A binder at this site on methylated-DNA--protein-cysteine methyltransferase from Gammaproteobacteria faces a mixed surface: it has to cover exposed aliphatic side chains on a helix while accommodating the polar and charged groups around them. Here the binder is a nanobody. All structures, and all verdicts on whether a mutation strengthens, weakens or maintains binding, come from computation rather than measurement.

Target sequence: MTQEEKVQAILLVVASIPSGKVCTYGKIAEMASLKGHARLVGTVMKKLPSGSRIPWFRVINSQGKISFPENSEKYQQQKSLLEQEGIVFKGTKIDLKVAMWQV

Starting nanobody: EVQLVESGGGLVQAGGSLRLFCAASGFTFSKAIMAWLRQAPGKRREWVATITANGKPLYADSVKDRFTISRDNAKNTVSLQMNSLKPEDTAIYFCARLYIDISGGGAELKYYWGQGTQVTVSS

Predicted complex (target, then binder):
């Protein structure tokens, strides 16, 4: 796969995550046929232009947490977007048994 | 030029099965991500299923466990096996090629559409 094909595959998996659900970096990589490339998923999310319609905020780490530092603007932005879709946080953690996109 | 031609639609009784086909041309099919969407009368198009280039399927909750999306890269076809059909599955079904357009100021999901094939499920 070329780099462009990898980016397309990752973005299309992320675009498919339903409202009110989340998915982890590693699971997205696996679904894009890029098992072991969770870091590439993070890089692709980081490079998205401001205002993109791809639901980057539905992507979280394997511990059920937002990857940004808790005191950062990006953390609060992502948390707010998730809460608007009905995701519930207990402290910093999302209950993946409830919120994880079941594929 | 991208061309997508759906077939296999028809009238079926509730509880029945139907298999849809989509013939694709004008792009590298084996590397494309393909989908089925549907539009019931008076409603917006809704996503039904997606299949990745490597054959991994994704389903809307409303069709999960009843519908199966598959692809044949040798024949450039996508198919949708629909089992346990319900009257609410009545719609025009569209085959689509999905892509992310990043040429503008932000990434955007785009579709190339077929003409659609009618599925009617009677009670």
């Amino acid at each position: 796969m070329t780099q462009e094909e990898k980016v397309q595959a990752i973005l299309l998996v992320v675009a498919s995550i339903p409202s009110g659900k989340v998915c982890t970096y590693g699971k997205i990589a696996e679904m894009a046929s890029l098992k072991g490339h969770a870091r590439l998923v993070g890089t692709v999310m980081k490079k998205l232009p401001s205002g993109s319609r791809i639901p980057w905020f539905r992507v979280i780490n394997s511990q059920g947490k937002i990857s940004f530092p808790e005191n950062s603007e990006k953390y609060q932005q992502q948390k707010s977007l998730l809460e608007q879709e009905g995701i519930v946080f207990k402290g910093t953690k999302i209950d993946l048994k409830v919120a994880m996109w079941q594929v | 030029e991208v061309q997508l031609v759906e077939s296999g639609g028809g009238l079926v009784q509730a509880g029945g099965s139907l298999r849809l086909f989509c013939a694709a041309s004008g792009f590298t099919f084996s590397k494309a991500i393909m989908a089925w969407l549907r539009q019931a009368p008076g409603k917006r198009r809704e996503w039904v299923a997606t299949i990745t280039a490597n054959g991994k399927p994704l389903y809307a909750d409303s069709v999960k466990d009843r519908f199966t999306i598959s692809r044949d890269n040798a024949k450039n076809t996508v198919s949708l096996q629909m089992n346990s059909l319900k009257p609410e599955d009545t719609a025009i079904y569209f085959c689509a090629r999905l892509y992310i357009d990043i040429s503008g100021g932000g990434a955007e999901l785009k579709y190339y559409w077929g003409q659609g094939t009618q599925v009617t499920v009677s009670s």

Numbering runs sequentially along each chain and follows no antibody scheme. In the starting model, the binder's CDR3 lies against target Gln8, Leu11, Leu12 and Ala15 and hydrogen-bonds to the target loop at Ser52 and Arg53. CDR1 meets target Glu5 and Leu12, while CDR2 reaches target Met31, Ser33 and Trp101. Each mutant is compared with the parent, meaning the best design so far.

Y99N in CDR3 lowers predicted affinity. Binder Tyr99 only grazes target Gln8 and Leu12, yet with asparagine the nanobody cannot be placed reliably. Such light contacts do not explain the loss; the ring may help shape the loop.

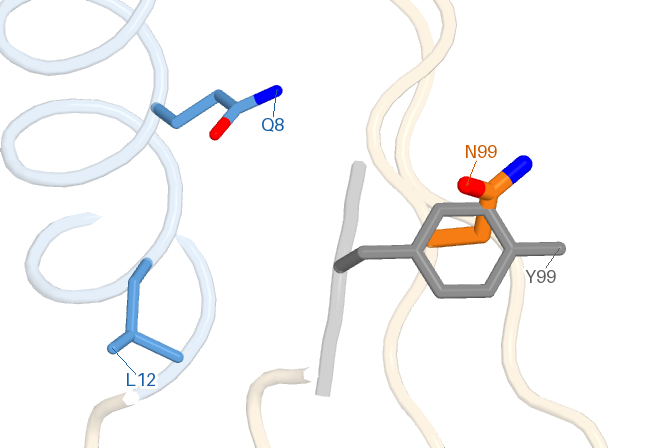
Y99N with target Gln8 and Leu12, showing the old side chain in gray, the new one in orange and target residues in blue. Only one of the repeated predictions is pictured each time, with dashes for its possible hydrogen bonds; the description keeps to bonds found in a majority of the models.

G105S, also in CDR3, is disfavored by the calculation. Binder Gly105 brushes target Pro49, and the serine mutant gives no dependable binding geometry, so the cause is unclear. The starting design remains the parent.

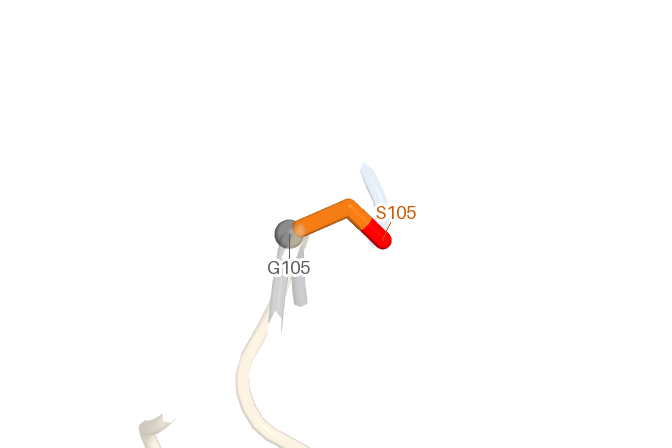
G105S, with no target residue near enough to draw.

With I102F, predicted affinity rises sharply. Binder Ile102 in CDR3 has no lasting contact, whereas Phe102 rests against target Leu11 on the helix and Pro49 in the loop. The larger, flat ring probably spans a hydrophobic gap that isoleucine cannot. This mutant becomes the parent.

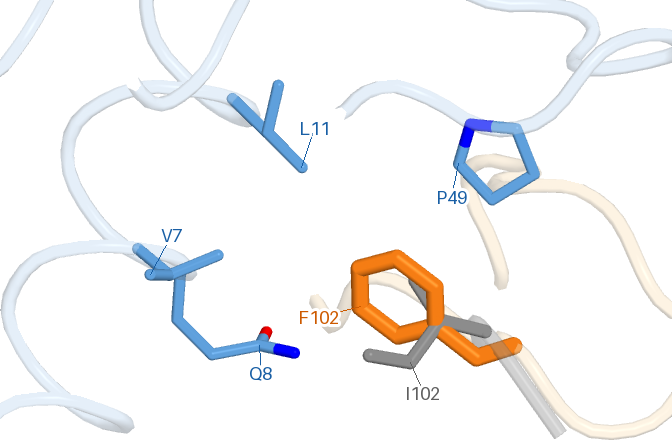
I102F with target Val7, Gln8, Leu11 and Pro49.

I33A in CDR1 improves predicted binding and is carried forward. Binder Ile33 presses against target Leu12, which alanine only just reaches, and binder Lys56 loses its contact with target Met31. Reduced contact does not itself explain a gain, but a smaller residue may ease crowding around target Leu12, where CDR3 also sits.

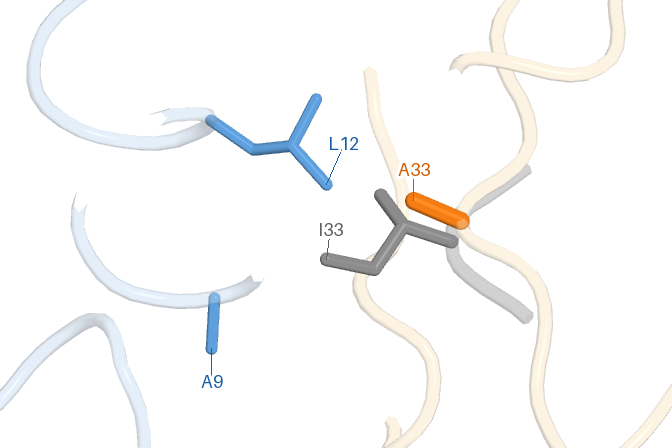
I33A with target Ala9 and Leu12.

The combination of N54K, L98Q and Y111S is predicted to be helpful. In CDR2, Lys54 keeps the contact that Asn54 makes with target Ser33 and also reaches target Met1. In CDR3, Gln98 lies against target Leu12 as leucine does, and position 111 stays clear of the target either way. Binder Ala33 now settles onto target Leu12 as well. No single mutation can be credited, and all three enter the parent.

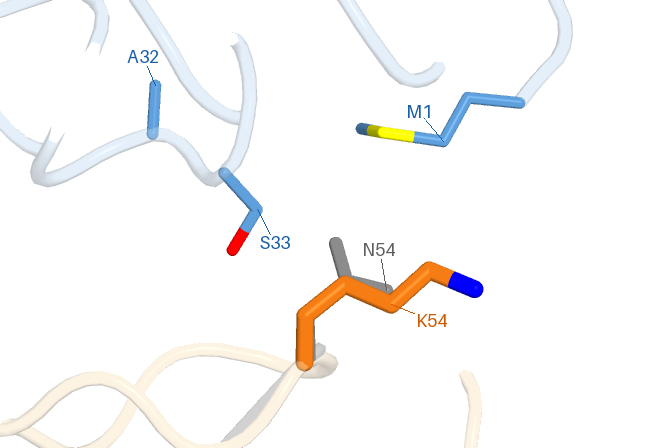
N54K with target Met1, Ala32 and Ser33.

Predicted affinity falls steeply when K31H, A33V and E108V are combined. Binder Lys31 gives up its salt bridge to target Glu5, and binder Glu108 its salt bridge to target Arg53, although Val108 still touches that arginine. Binder Val33 keeps contact with target Leu12, but binder Gln98 and Ala107 part from target Leu12 and Ile54, respectively. Lost charge pairing, renewed crowding or both could be responsible.

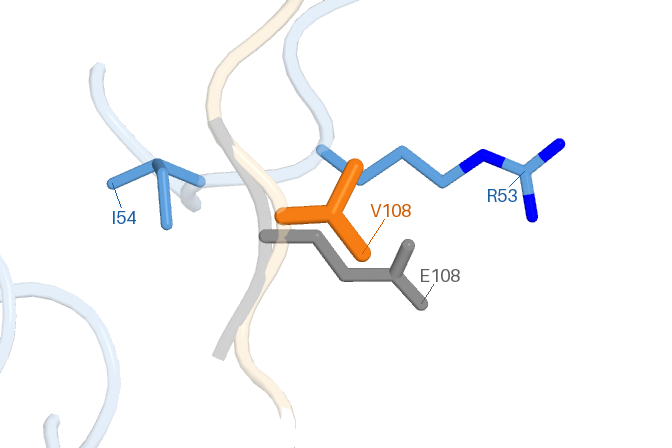
E108V with target Arg53 and Ile54.

K31I alone leaves predicted binding about the same, so the parent is retained. The salt bridge from CDR1 to target Glu5 gives way to a glancing contact. That ion pair appears dispensable, perhaps because water solvates the separated charges about as well.

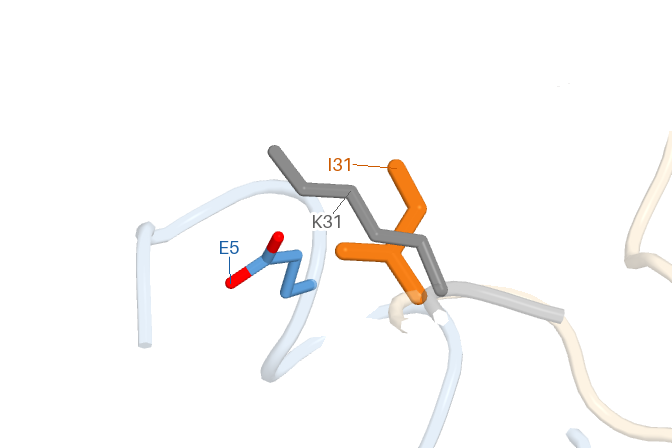
K31I with target Glu5.

Y59K in CDR2 is predicted to be harmless but is not kept. Binder Tyr59 skims target Trp101, and lysine finds no stable partner. A hydrogen bond from framework Lys64 to the backbone of target Val103 also disappears, suggesting that this edge contributes little.

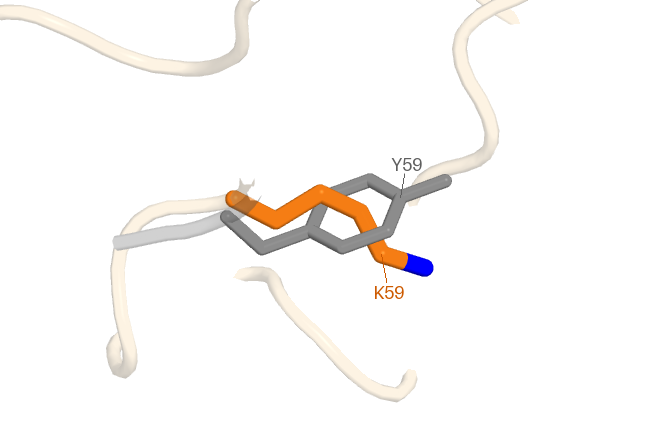
Y59K, with no target residue within drawing range.

Together, K56F, Y59H and G105A leave predicted affinity essentially unchanged, and the parent stands. Binder Phe56 takes over the lysine's contact with target Met31, His59 loses the faint touch on target Trp101, and Ala105 grazes target Pro49 and Gly51 instead of Pro49 and Ser50. Elsewhere, binder Phe102 trades target Pro49 for Val7 and binder Leu58 gains target Val103, while the Lys64 hydrogen bond and the Gln98 contact lapse. Gains and losses may offset each other.

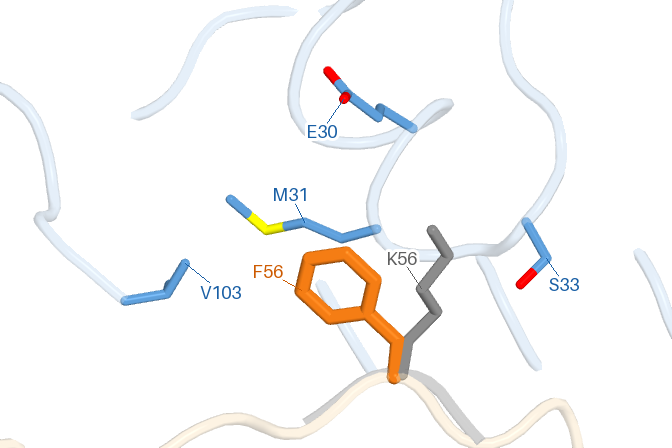
K56F with target Glu30, Met31, Ser33 and Val103.

The calculation is indifferent to K54R, so lysine stays. Both residues reach from CDR2 to target Met1 and Ser33, as is reasonable for long, flexible side chains of the same charge.

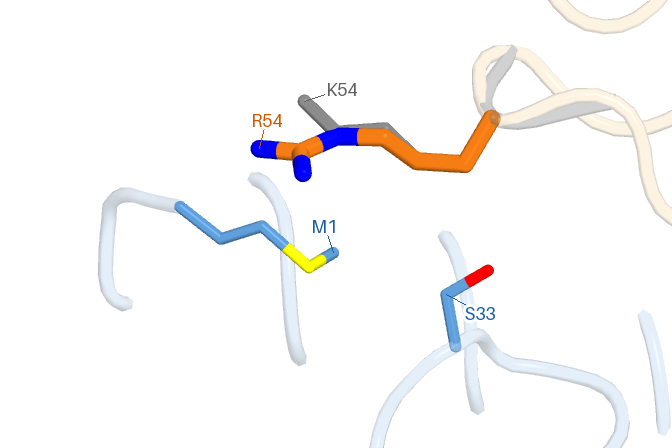
K54R with target Met1 and Ser33.

A107Y in CDR3 reduces predicted binding. Binder Ala107 nestles against target Ile54 while its backbone hydrogen-bonds to target Ser52 and the main chain of Arg53. Tyrosine preserves those bonds and contacts target Leu11, Leu48 and Pro49 instead of Ile54. Binder Phe102, however, moves from target Pro49 to Val7 and Gln8, and target Leu12 exchanges binder Ala33 and Gln98 for Leu109. The added ring seems to compete for space that is already well used.

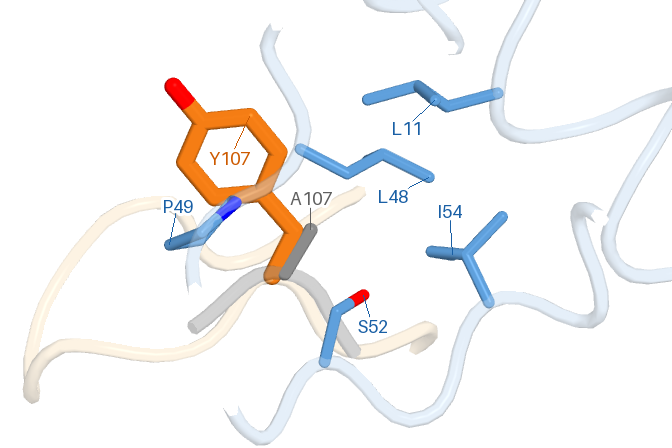
A107Y with target Leu11, Leu48, Pro49, Ser52 and Ile54.

The mutant carrying T52S, I100L and L109T is strongly disfavored by the calculation. In the parent, CDR2 Thr52 lightly touches target Leu12 and Met31, CDR3 Ile100 covers target Gln8, Leu11 and Leu12, and CDR3 Leu109 covers target Ala15. The mutant has no trustworthy placement to compare. Disturbed packing along the helix is plausible, but the mutations' effects cannot be separated.

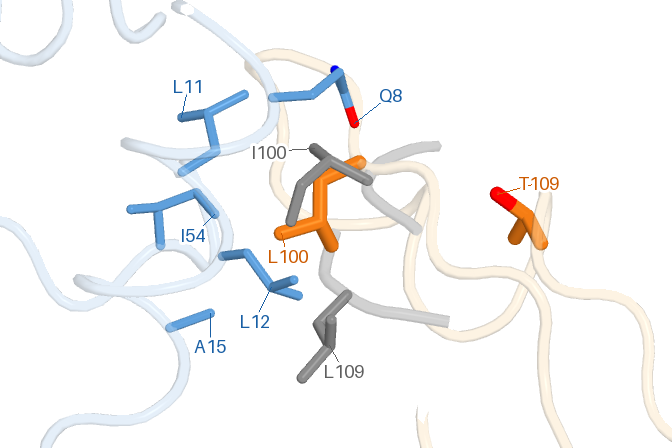
I100L and L109T with target Gln8, Leu11, Leu12, Ala15 and Ile54.

L109Y by itself causes a large fall in predicted affinity. The tyrosine keeps leucine's contact with target Ala15 and extends to target Leu12, which loses binder Ala33 and Gln98. The hydrogen bond from binder Lys64 to target Val103 also goes. The ring is probably too bulky to sit here without unseating its neighbors.

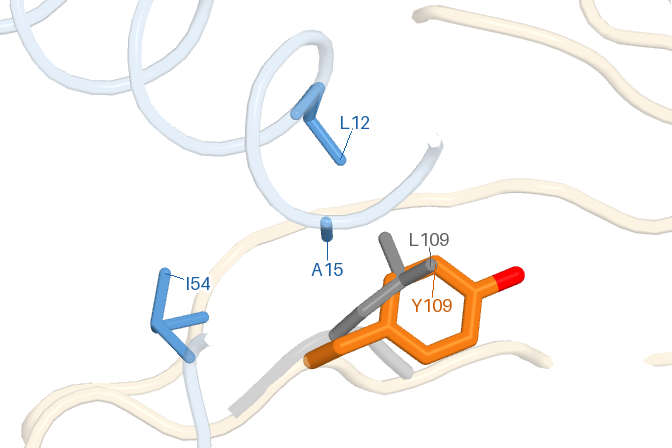
L109Y with target Leu12, Ala15 and Ile54.

A107L is predicted to be very harmful. Leucine reaches target Leu11, but the backbone bonds to target Ser52 and Arg53 are lost and the nanobody shifts. Binder Ile100 loses its hydrogen bond to target Gln8, and CDR2 lets go of target Ser33 and Trp101. New contacts from binder Phe102 and Leu109 evidently do not compensate. Together with A107Y, this suggests that position 107 has room only for a small side chain.

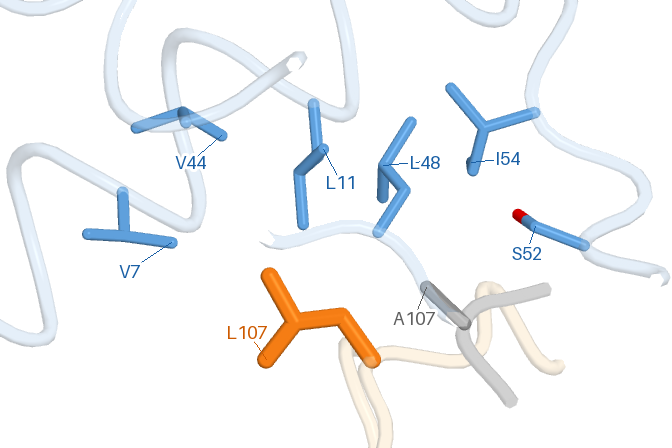
A107L with target Val7, Leu11, Val44, Leu48, Ser52 and Ile54.

Predicted binding holds steady with E108Q, which is not adopted. Glutamine at this CDR3 position still lies along target Arg53 but cannot form glutamate's salt bridge. The charge therefore seems unnecessary, and its removal alone is unlikely to explain the steep fall in the mutant containing E108V.

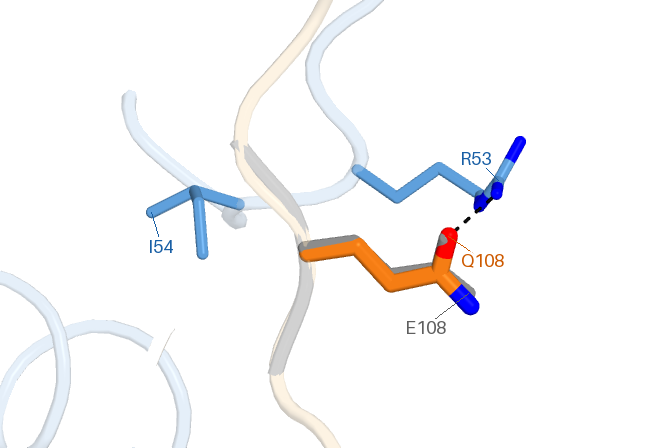
E108Q with target Arg53 and Ile54.

G105E is neutral in the calculation, leaving the parent in place. Glutamate brushes target Pro49 and Gly51 where glycine brushes Pro49 and Ser50, and binder Phe102 swaps target Pro49 for Val7. Position 105 can evidently carry a side chain in this parent, so a general need for glycine does not explain the G105S result in the starting design.

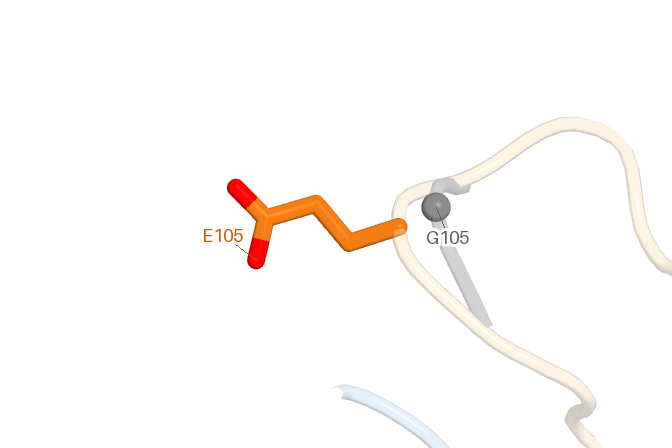
G105E, with no target residue close enough to show.

A33K, P57S and L109M together greatly reduce predicted binding. Binder Lys33 keeps contact with target Leu12, and Met109 spreads from target Ala15 onto that same leucine, while Ser57 loses proline's slight touch on target Met31. Binder Gln98, Lys54 and Lys64 also part from target Leu12, Ser33 and Val103, respectively. Crowding at the helix would fit earlier mutants, though losing proline could also loosen CDR2.

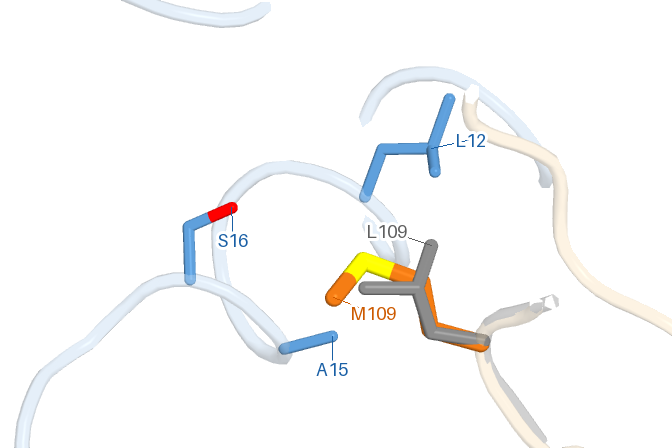
L109M with target Leu12, Ala15 and Ser16.

With K56L, I100L and F102I, predicted affinity drops far below the parent's. Binder Leu56 leaves target Met31, and Ile102 loses the ring's contacts with target Leu11 and Pro49. Binder Leu100 touches only target Gln8, without the backbone hydrogen bond. The nanobody repositions, bringing its Leu58 and Leu109 onto target Leu12. Reversing I102F probably accounts for part of the loss, but the other mutations may add to it.

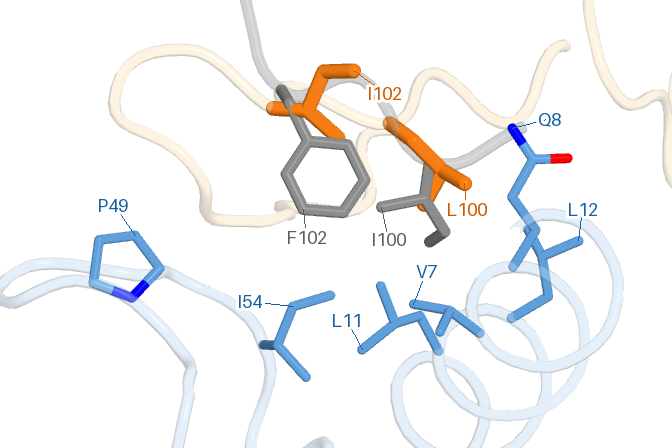
I100L and F102I with target Val7, Gln8, Leu11, Leu12, Pro49 and Ile54.

The best design overall carries I33A, N54K, L98Q, I102F and Y111S. Its interface is modelled with confidence, and its predicted binding is much improved over the start.

Final nanobody: EVQLVESGGGLVQAGGSLRLFCAASGFTFSKAAMAWLRQAPGKRREWVATITAKGKPLYADSVKDRFTISRDNAKNTVSLQMNSLKPEDTAIYFCARQYIDFSGGGAELKSYWGQGTQVTVSS

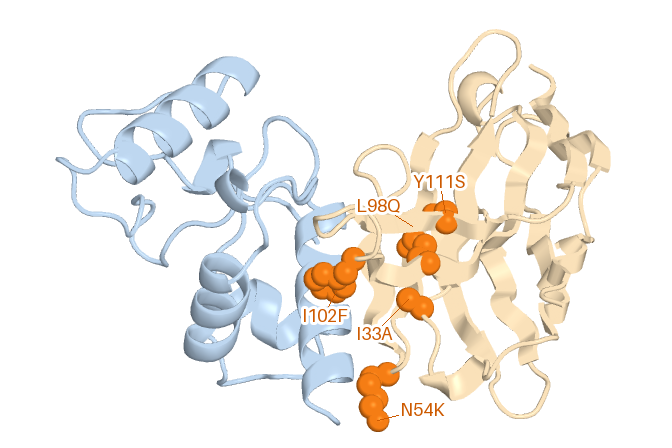
The whole final complex, with the target in pale blue, the binder in pale orange and side chains that differ from the start as orange spheres.

For this target, the predictions favor a close hydrophobic fit to the helix bearing Leu11, Leu12 and Ala15. The clearest gain comes from phenylalanine at binder position 102, between target Leu11 and Pro49. Around it they favor leucine at binder 109, alanine at 33, and alanine at 107, where the backbone pairs with target Ser52 and Arg53. Binder Ile100 on the helix and Leu58 against target Val13, Met31 and Trp101 complete the modelled core, although Ile100 is changed only alongside other residues and Leu58 is never varied.

The rim is more permissive: binder position 54 accepts lysine or arginine, 59 tolerates lysine, and the salt bridge at either 31 or 108 can be removed singly at little predicted cost. What the predictions disfavor is replacing binder Tyr99 with asparagine or adding bulk at 33, 107 or 109, even when the larger side chain touches more of the target.